Student: A proline sits in a target loop, between a helix and a run of arginines that lies nearby in the fold. That is the site on the HTH-type transcriptional activator Btr from Methylobacterium, and the binder is a 78-residue minibinder.

Target: MLERGGGGGALTSSQRVSVAPAHVRRAEEYIRAHLDSVLSLPHLAEKAGSSMRSLQEGFRQFRDSTISDFILAQRLDRWRALILASDPEAKVGDLALSVGLGHLGRAAAAYRDRFGEAPSQTLRQRRR

Starting binder: SNDVKKFRSYLREQRANAPDIVKVLTLKELKIYRKTVEKYFKKHFKGVSPSEKKEVEKIAKEILKTIEKAIKEKEAAQ

Backbone model:
């Protein structure tokens, strides 16, 4: 039996549920910092210091998500925050482009699926 | 007027939403957010009735304080 000389111990099963491995965390940080860029799996794996398969498995296991779905969720959350932060005359489409959402029809549908309203409705309801 | 109603509504919404907004914005976006609030306030403040000026100034100050705190936190983390 080896306790590693009293050093740092292995994470318990409950700590693994709440704490992601370093390569997942590095990928998340990179994603959040570069939403306005093209984010490819090979490049993300390189930045995370991981194989593509290991990174995909890490997101599935510790975030219950695909990497693509995680990126989309981050872009949608940022888009909504920018809409809410804008003045009442802002255009939601320009804000979508700024976070890497280039196909406005698909982006608006995904936004509605996530938030229960269209991006334009979020902007209009702020003006009441 | 309609512009004053939109301005007051904007300020109340920003006070309510700013704590959550600042959590997801980058440092660059936070600085843009601060500038947006400042510009919109400057544009519409003269149209506010004298009896309401103190209230709108207080709300704007609260919003900007929230944004400034987030900016300082991100600058300290660099």
């Amino acid at each position: 039996m080896l306790e590693r000389g009293g050093g740092g111990g292995a994470l318990t099963s409950s700590q693994r549920v709440s704490v992601a491995p370093a390569h997942v965390r590095r990928a998340e940080e990179y994603i959040r910092a570069h939403l306005d860029s093209v984010l490819s799996l090979p490049h993300l794996a390189e930045k995370a210091g991981s194989s593509m398969r290991s990174l995909q498995e890490g997101f599935r296991q510790f975030r219950d998500s695909t990497i693509s779905d995680f990126i989309l969720a981050q872009r949608l959350d940022r888009w909504r925050a920018l809409i809410l932060a804008s003045d009442p005359e802002a255009k939601v489409g320009d804000l979508a482009l700024s976070v890497g959402l280039g196909h406005l029809g698909r982006a608006a549908a995904a936004y509605r699926d996530r938030f229960g309203e269209a991006p334009s409705q979020t902007l209009r309801q702020r003006r009441r | 007027s309609n512009d004053v109603k939109k301005f007051r509504s904007y300020l109340r919404e920003q006070r309510a939403n700013a704590p959550d907004i600042v959590k997801v914005l980058t440092l660059k976006e936070l600085k843009i957010y601060r500038k947006t609030v400042e510009k919109y306030f400057k544009k519409h403040f003269k149209g506010v009735s004298p009896s309401e000026k103190k209230e709108v100034e207080k709300i704007a100050k609260e919003i900007l304080k929230t944004i400034e705190k987030a900016i300082k936190e991100k600058e300290a983390a660099q």

How do they meet?

Tutor: That proline, target P88, touches binder Y10 and Y40. Binder I21, L25 and Y33 cover the target's L82, L84 and A85, while binder E13 and E29 form salt bridges with target R126 and R78. Every structure and outcome here comes from prediction, with nothing measured in an assay.

Student: What happens when the binder takes K6I, V24Y and Y40R?

Tutor: The mutant is a large predicted loss. I6 meets target R128, and Y24 spreads over target D77, R78 and A81 without valine's backbone hydrogen bond to R78. R40 keeps target P88 but loses D87, and binder Y10 leaves P88. No single mutation can be blamed.

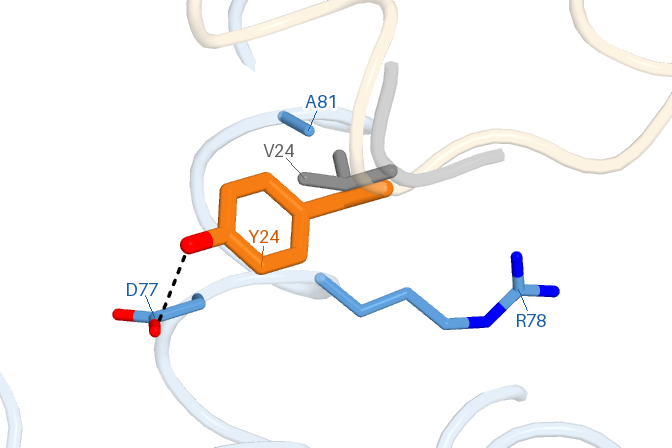
V24Y beside target D77, R78 and A81, with the old side chain gray, the new one orange and target residues blue. Only one of the repeated predictions is pictured each time, with dashes for its possible hydrogen bonds; some don't hold up in repeat predictions, and the text doesn't count them.

Student: And I21K with Y40L?

Tutor: That is predicted to be very damaging. The mutant cannot be placed reliably, so its contacts are unknown. I21 lies against target L84 and A85, a greasy patch that probably suits lysine poorly, and leucine has less reach than Y40 toward target D87 and P88.

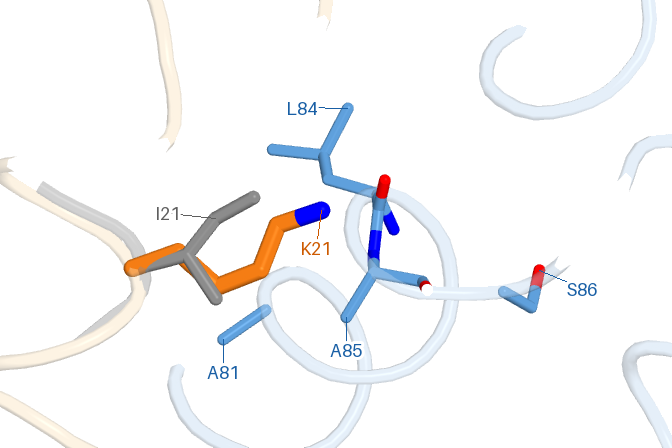
I21K laid onto the earlier pose, near target A81, L84, A85 and S86.

Student: What about I21P and Y40R?

Tutor: The predicted loss is large. P21 touches target A81 and L84 instead of L84 and A85, and R40 reaches only target P88. Proline may also distort the binder's first helix.

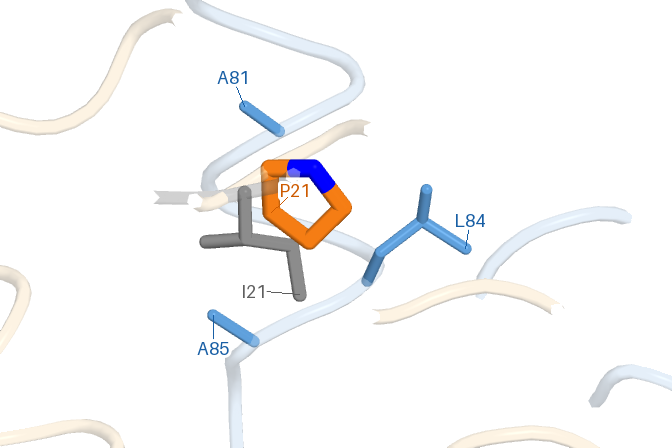
I21P with target A81, L84 and A85.

Student: T36Y and Y40K?

Tutor: They are predicted to be severely damaging, and the binding position becomes uncertain. Both original residues touch target D87. A bulky ring replacing threonine might crowd that loop, while lysine removes the ring against target P88.

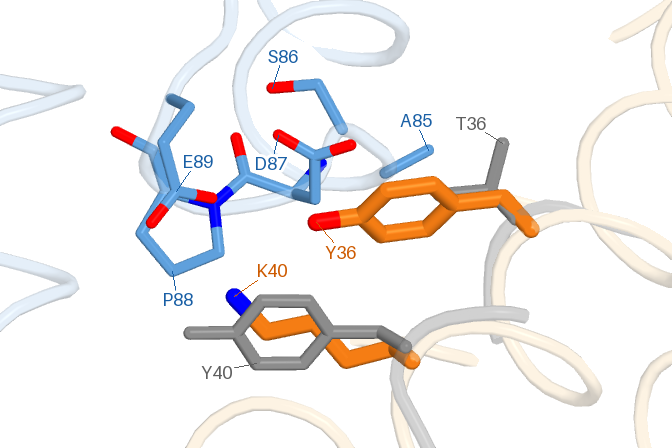
T36Y and Y40K laid onto the earlier pose, along target A85 to E89.

Student: How do Q14N and E29D fare?

Tutor: They give a predicted gain, and this mutant becomes the current lead. Both side chains shorten by one carbon. N14 keeps the hydrogen bond to the backbone of target L84, and D29 still touches target L82 but gives up the R78 salt bridge. Binder Y10 trades target P88 for a hydrogen bond to the A85 backbone, and binder I21 and L25 reach target A81. A subtle reseating may outweigh the lost bridge.

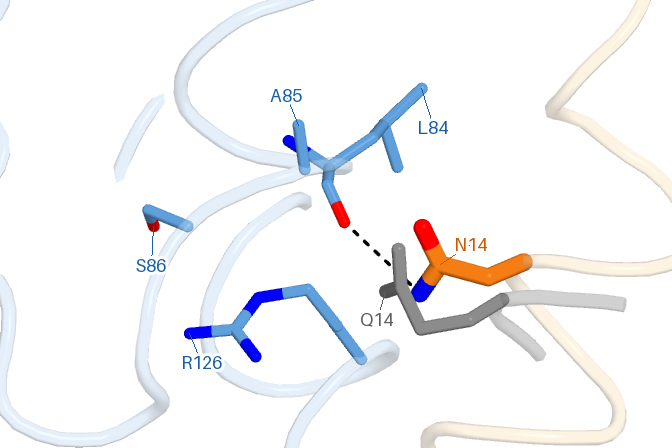
Q14N among target L84, A85, S86 and R126.

Student: What do S9D and Y33F do to that lead?

Tutor: They are predicted to be tolerated, with no real change, so neither is kept. D9 only grazes target R126, as serine does. F33 rests on target A85 like tyrosine, suggesting that the hydroxyl is dispensable.

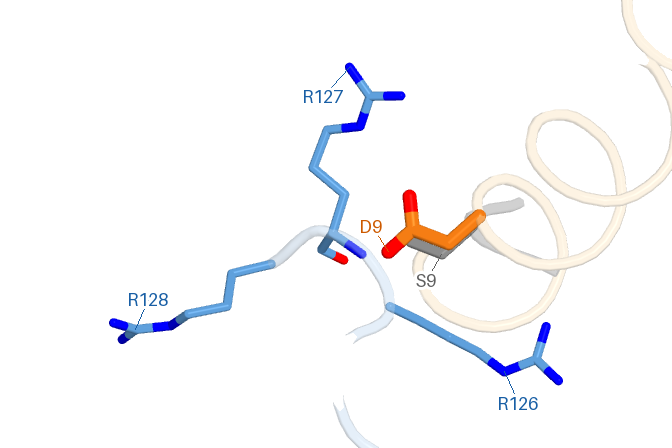
S9D near target R126, R127 and R128.

Student: And Y10D with Y33D?

Tutor: A heavy predicted loss follows, with no dependable model of the complex. Both tyrosines engage target A85, Y10 through a backbone hydrogen bond and Y33 by nonpolar contact. Short, charged aspartates probably cannot cover that surface.

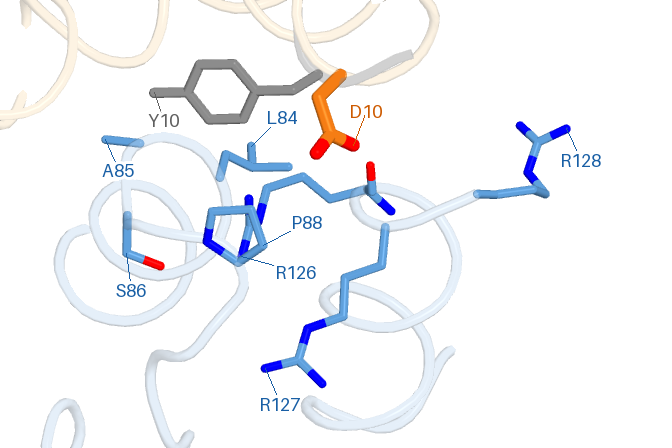
Y10D laid onto the earlier pose, near target L84 to S86, P88 and R126 to R128.

Student: What about N14K, V24E and T36F?

Tutor: This mutant is predicted to be very damaging and has no trustworthy placement. In the current lead, N14 bonds to the backbone of target L84, V24 touches target D77, and T36 meets target S86 and D87. Glutamate could be repelled by D77, and the larger residues at 14 and 36 may not fit.

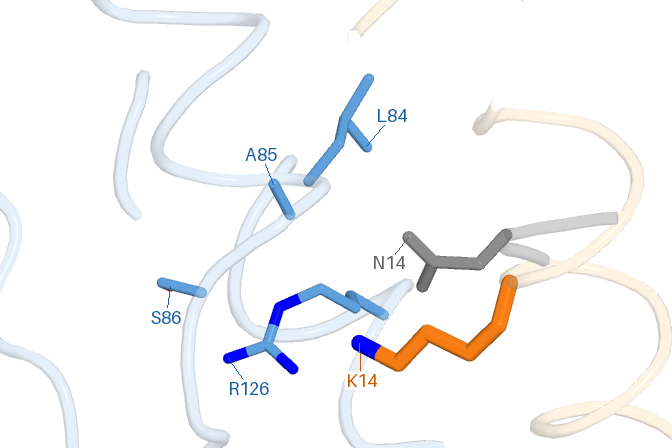
N14K laid onto the earlier pose, beside target L84, A85, S86 and R126.

Student: K6I, E13A and Y40F?

Tutor: The combination is predicted to be advantageous and becomes the current lead. K6 only brushes target R127, whereas I6 settles against target P88, which F40 touches just as tyrosine does. E13 has no steady contact in the previous lead, but A13 meets target R126. More nonpolar cover around the proline may help, although the credit is shared.

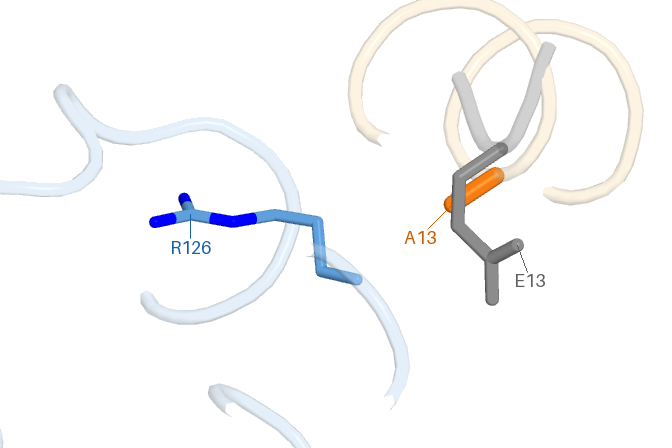
E13A next to target R126.

Student: How about I6R, Y10F, N17H and Y33R?

Tutor: The result is a large predicted loss, without a credible binding arrangement. The replaced residues touch target P88, A85 and L84. F10 has no hydroxyl to offer a hydrogen bond, and arginines at 6 and 33 put charge where nonpolar contacts were. Any of these, or H17, could contribute.

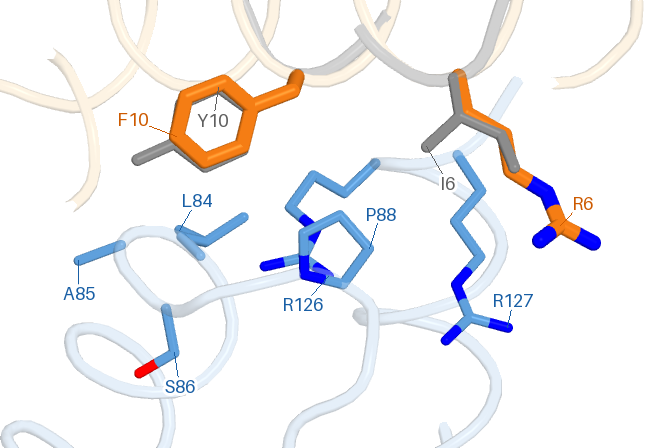
Y10F and I6R laid onto the earlier pose, near target L84 to S86, P88, R126 and R127.

Student: And Y10W, N17E, V24Y and F40R?

Tutor: They bring a predicted gain, and all four pass into the current lead. W10 lies against target P88 and hydrogen bonds to the S86 backbone, replacing tyrosine's bond to A85. E17 exchanges asparagine's contact with target L84 for a salt bridge to R126. Y24 adds target A81 while retaining D77 and the backbone bond to R78. R40 keeps target P88 and forms a salt bridge with D87. Meanwhile binder I6 leaves P88, and N14 loses its bond to target L84.

Y24 and R40 also appear in an earlier losing mutant, where that backbone bond and the D87 bridge are absent, so their value seems to depend on their neighbours.

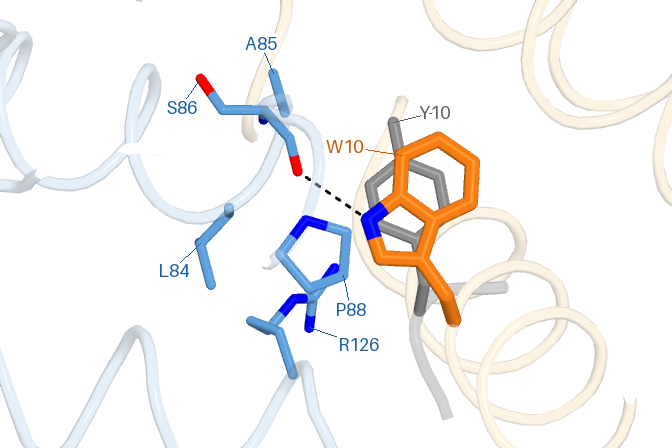
Y10W among target L84, A85, S86, P88 and R126.

Student: What comes of Y24F, D29Q and K46P?

Tutor: They are predicted to be strongly damaging, though the contacts do not explain it. F24 keeps tyrosine's contacts with target D77, R78 and A81, Q29 still meets target L82, and position 46 has no steady contact either way. Proline may disturb the binder's second helix.

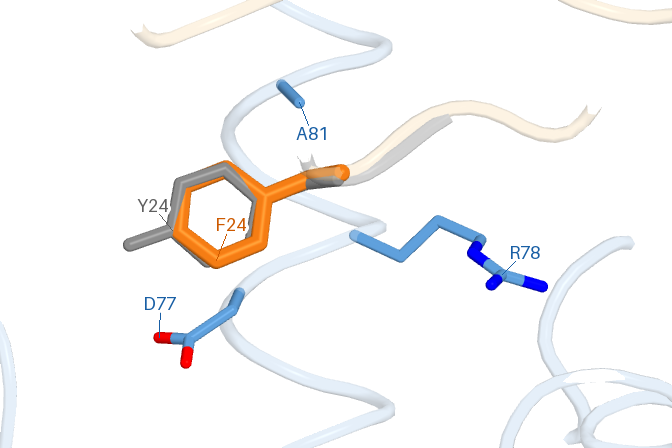
Y24F with target D77, R78 and A81.

Student: A13M, E17D, Y24F and L25A?

Tutor: Here the predicted loss is severe, and the binder's position is unresolved. Aspartate may be too short for E17's bridge to target R126, and alanine would cover less of target A81 and L82 than L25 does. The parts played by M13 and F24 are unclear.

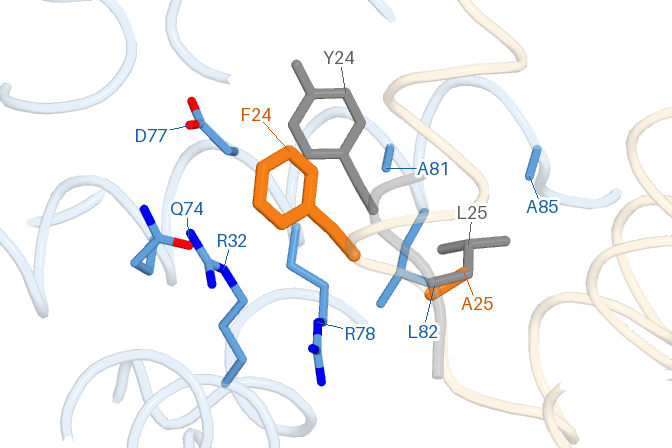
Y24F and L25A near target D77, R78, A81, L82 and A85.

Student: What about Y33R and R40K?

Tutor: That pair is predicted to be very damaging, leaving no reliable complex. Arginine replaces the ring on target A85. Lysine preserves the charge facing target D87, but lacks arginine's flat, branched tip, which may help it lie against P88 while pairing with the aspartate.

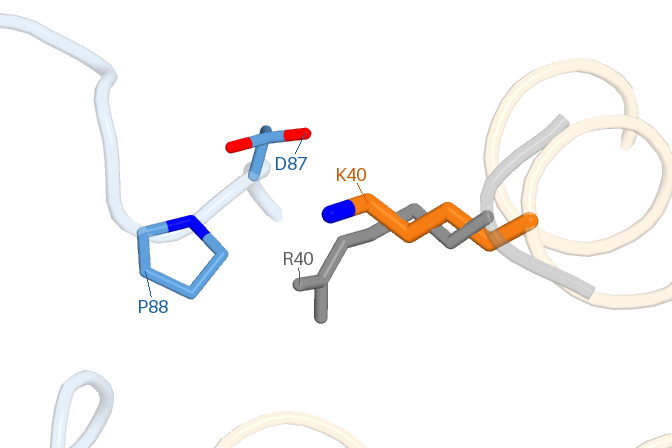
R40K laid onto the earlier pose, beside target D87 and P88.

Student: And I21V, L25E and R40L?

Tutor: They cause a large predicted loss, and the mutant cannot be positioned with confidence. Valine offers less bulk against target A81 and L84, glutamate brings charge to target A81 and L82, and leucine cannot form the bridge to target D87.

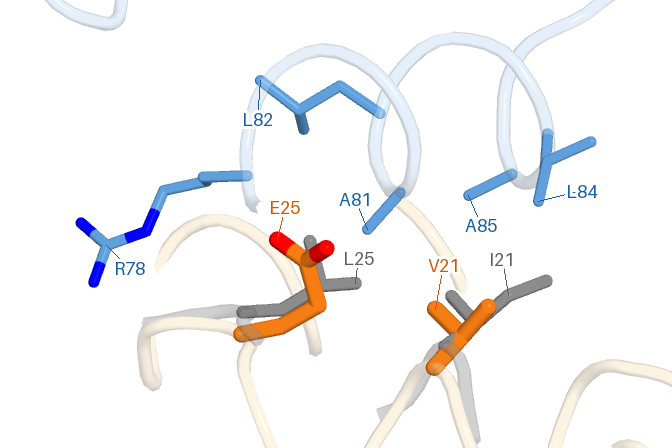
L25E and I21V laid onto the earlier pose, near target R78, A81, L82, L84 and A85.

Student: How does I6R with W10V turn out?

Tutor: It is predicted to be highly damaging. I6 touches target R127, whereas R6 sits close to the like charge of target R128. V10 loses tryptophan's hold on target S86 and P88 and only skims R126 and R127. Binder S9 loses its bond to the target R128 backbone, and R40 lets go of target D87. Binder K39 bridges to D87 instead, apparently without compensating.

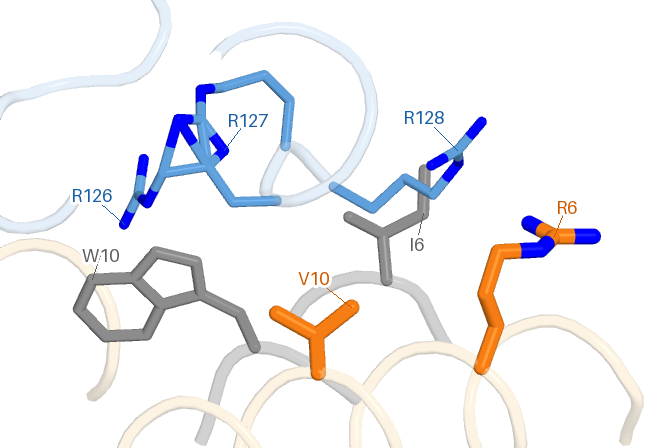
W10V and I6R near target R126, R127 and R128, with the old binder laid onto the new pose.

Student: What about W10M, Y24F and D29Q?

Tutor: The predicted loss is large, with no convincing placement. Methionine lacks tryptophan's broad ring for target P88 and its NH for bonding to the S86 backbone. F24 and Q29 also occur together in another losing mutant, so M10 cannot take the blame alone.

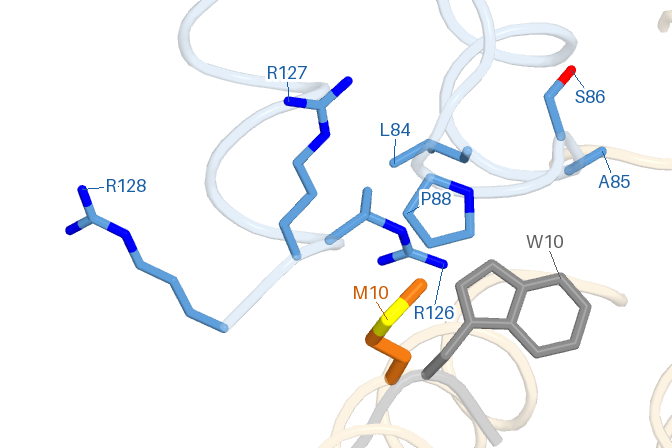
W10M laid onto the earlier pose, near target L84 to S86, P88 and R126 to R128.

Student: Which design is best overall?

Tutor: The one carrying K6I, Y10W, E13A, Q14N, N17E, V24Y, E29D and Y40R. It is a large predicted gain over the start, and its interface is modelled with confidence.

Final binder: SNDVKIFRSWLRANRAEAPDIVKYLTLKDLKIYRKTVEKRFKKHFKGVSPSEKKEVEKIAKEILKTIEKAIKEKEAAQ

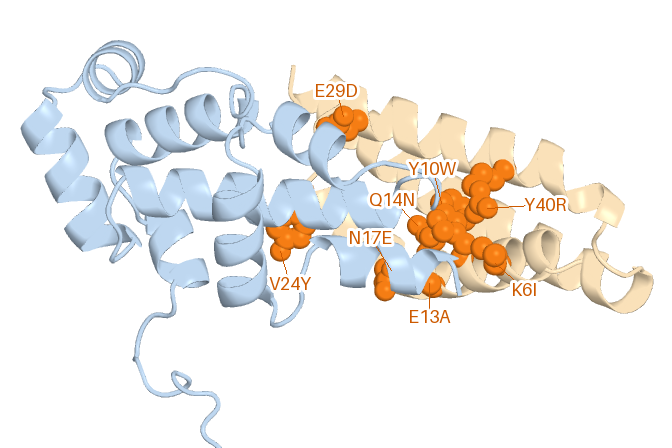
The whole final complex, with the target pale blue, the binder pale orange and side chains that differ from the start as orange spheres.

Student: So what does this target want from a binder?

Tutor: The predictions favor enclosing target P88 between a large hydrogen-bonding ring at binder position 10 and an arginine at 40 that also pairs with target D87. They favor glutamate at 17 for target R126, and nonpolar I6 by target R127, with S9 bonding to the R128 backbone. Along the target helix, they favor I21, L25 and an aromatic ring at 33 over A81, L82, L84 and A85, with Y24 across D77 and A81 and a short D29 beside L82.

They disfavor charge at binder positions 21, 25 and 33, arginine at 6, loss of the ring at 10, bulky rings at 36, and proline within the helices. Every mutant changes several residues, so these are preferences inferred from combinations.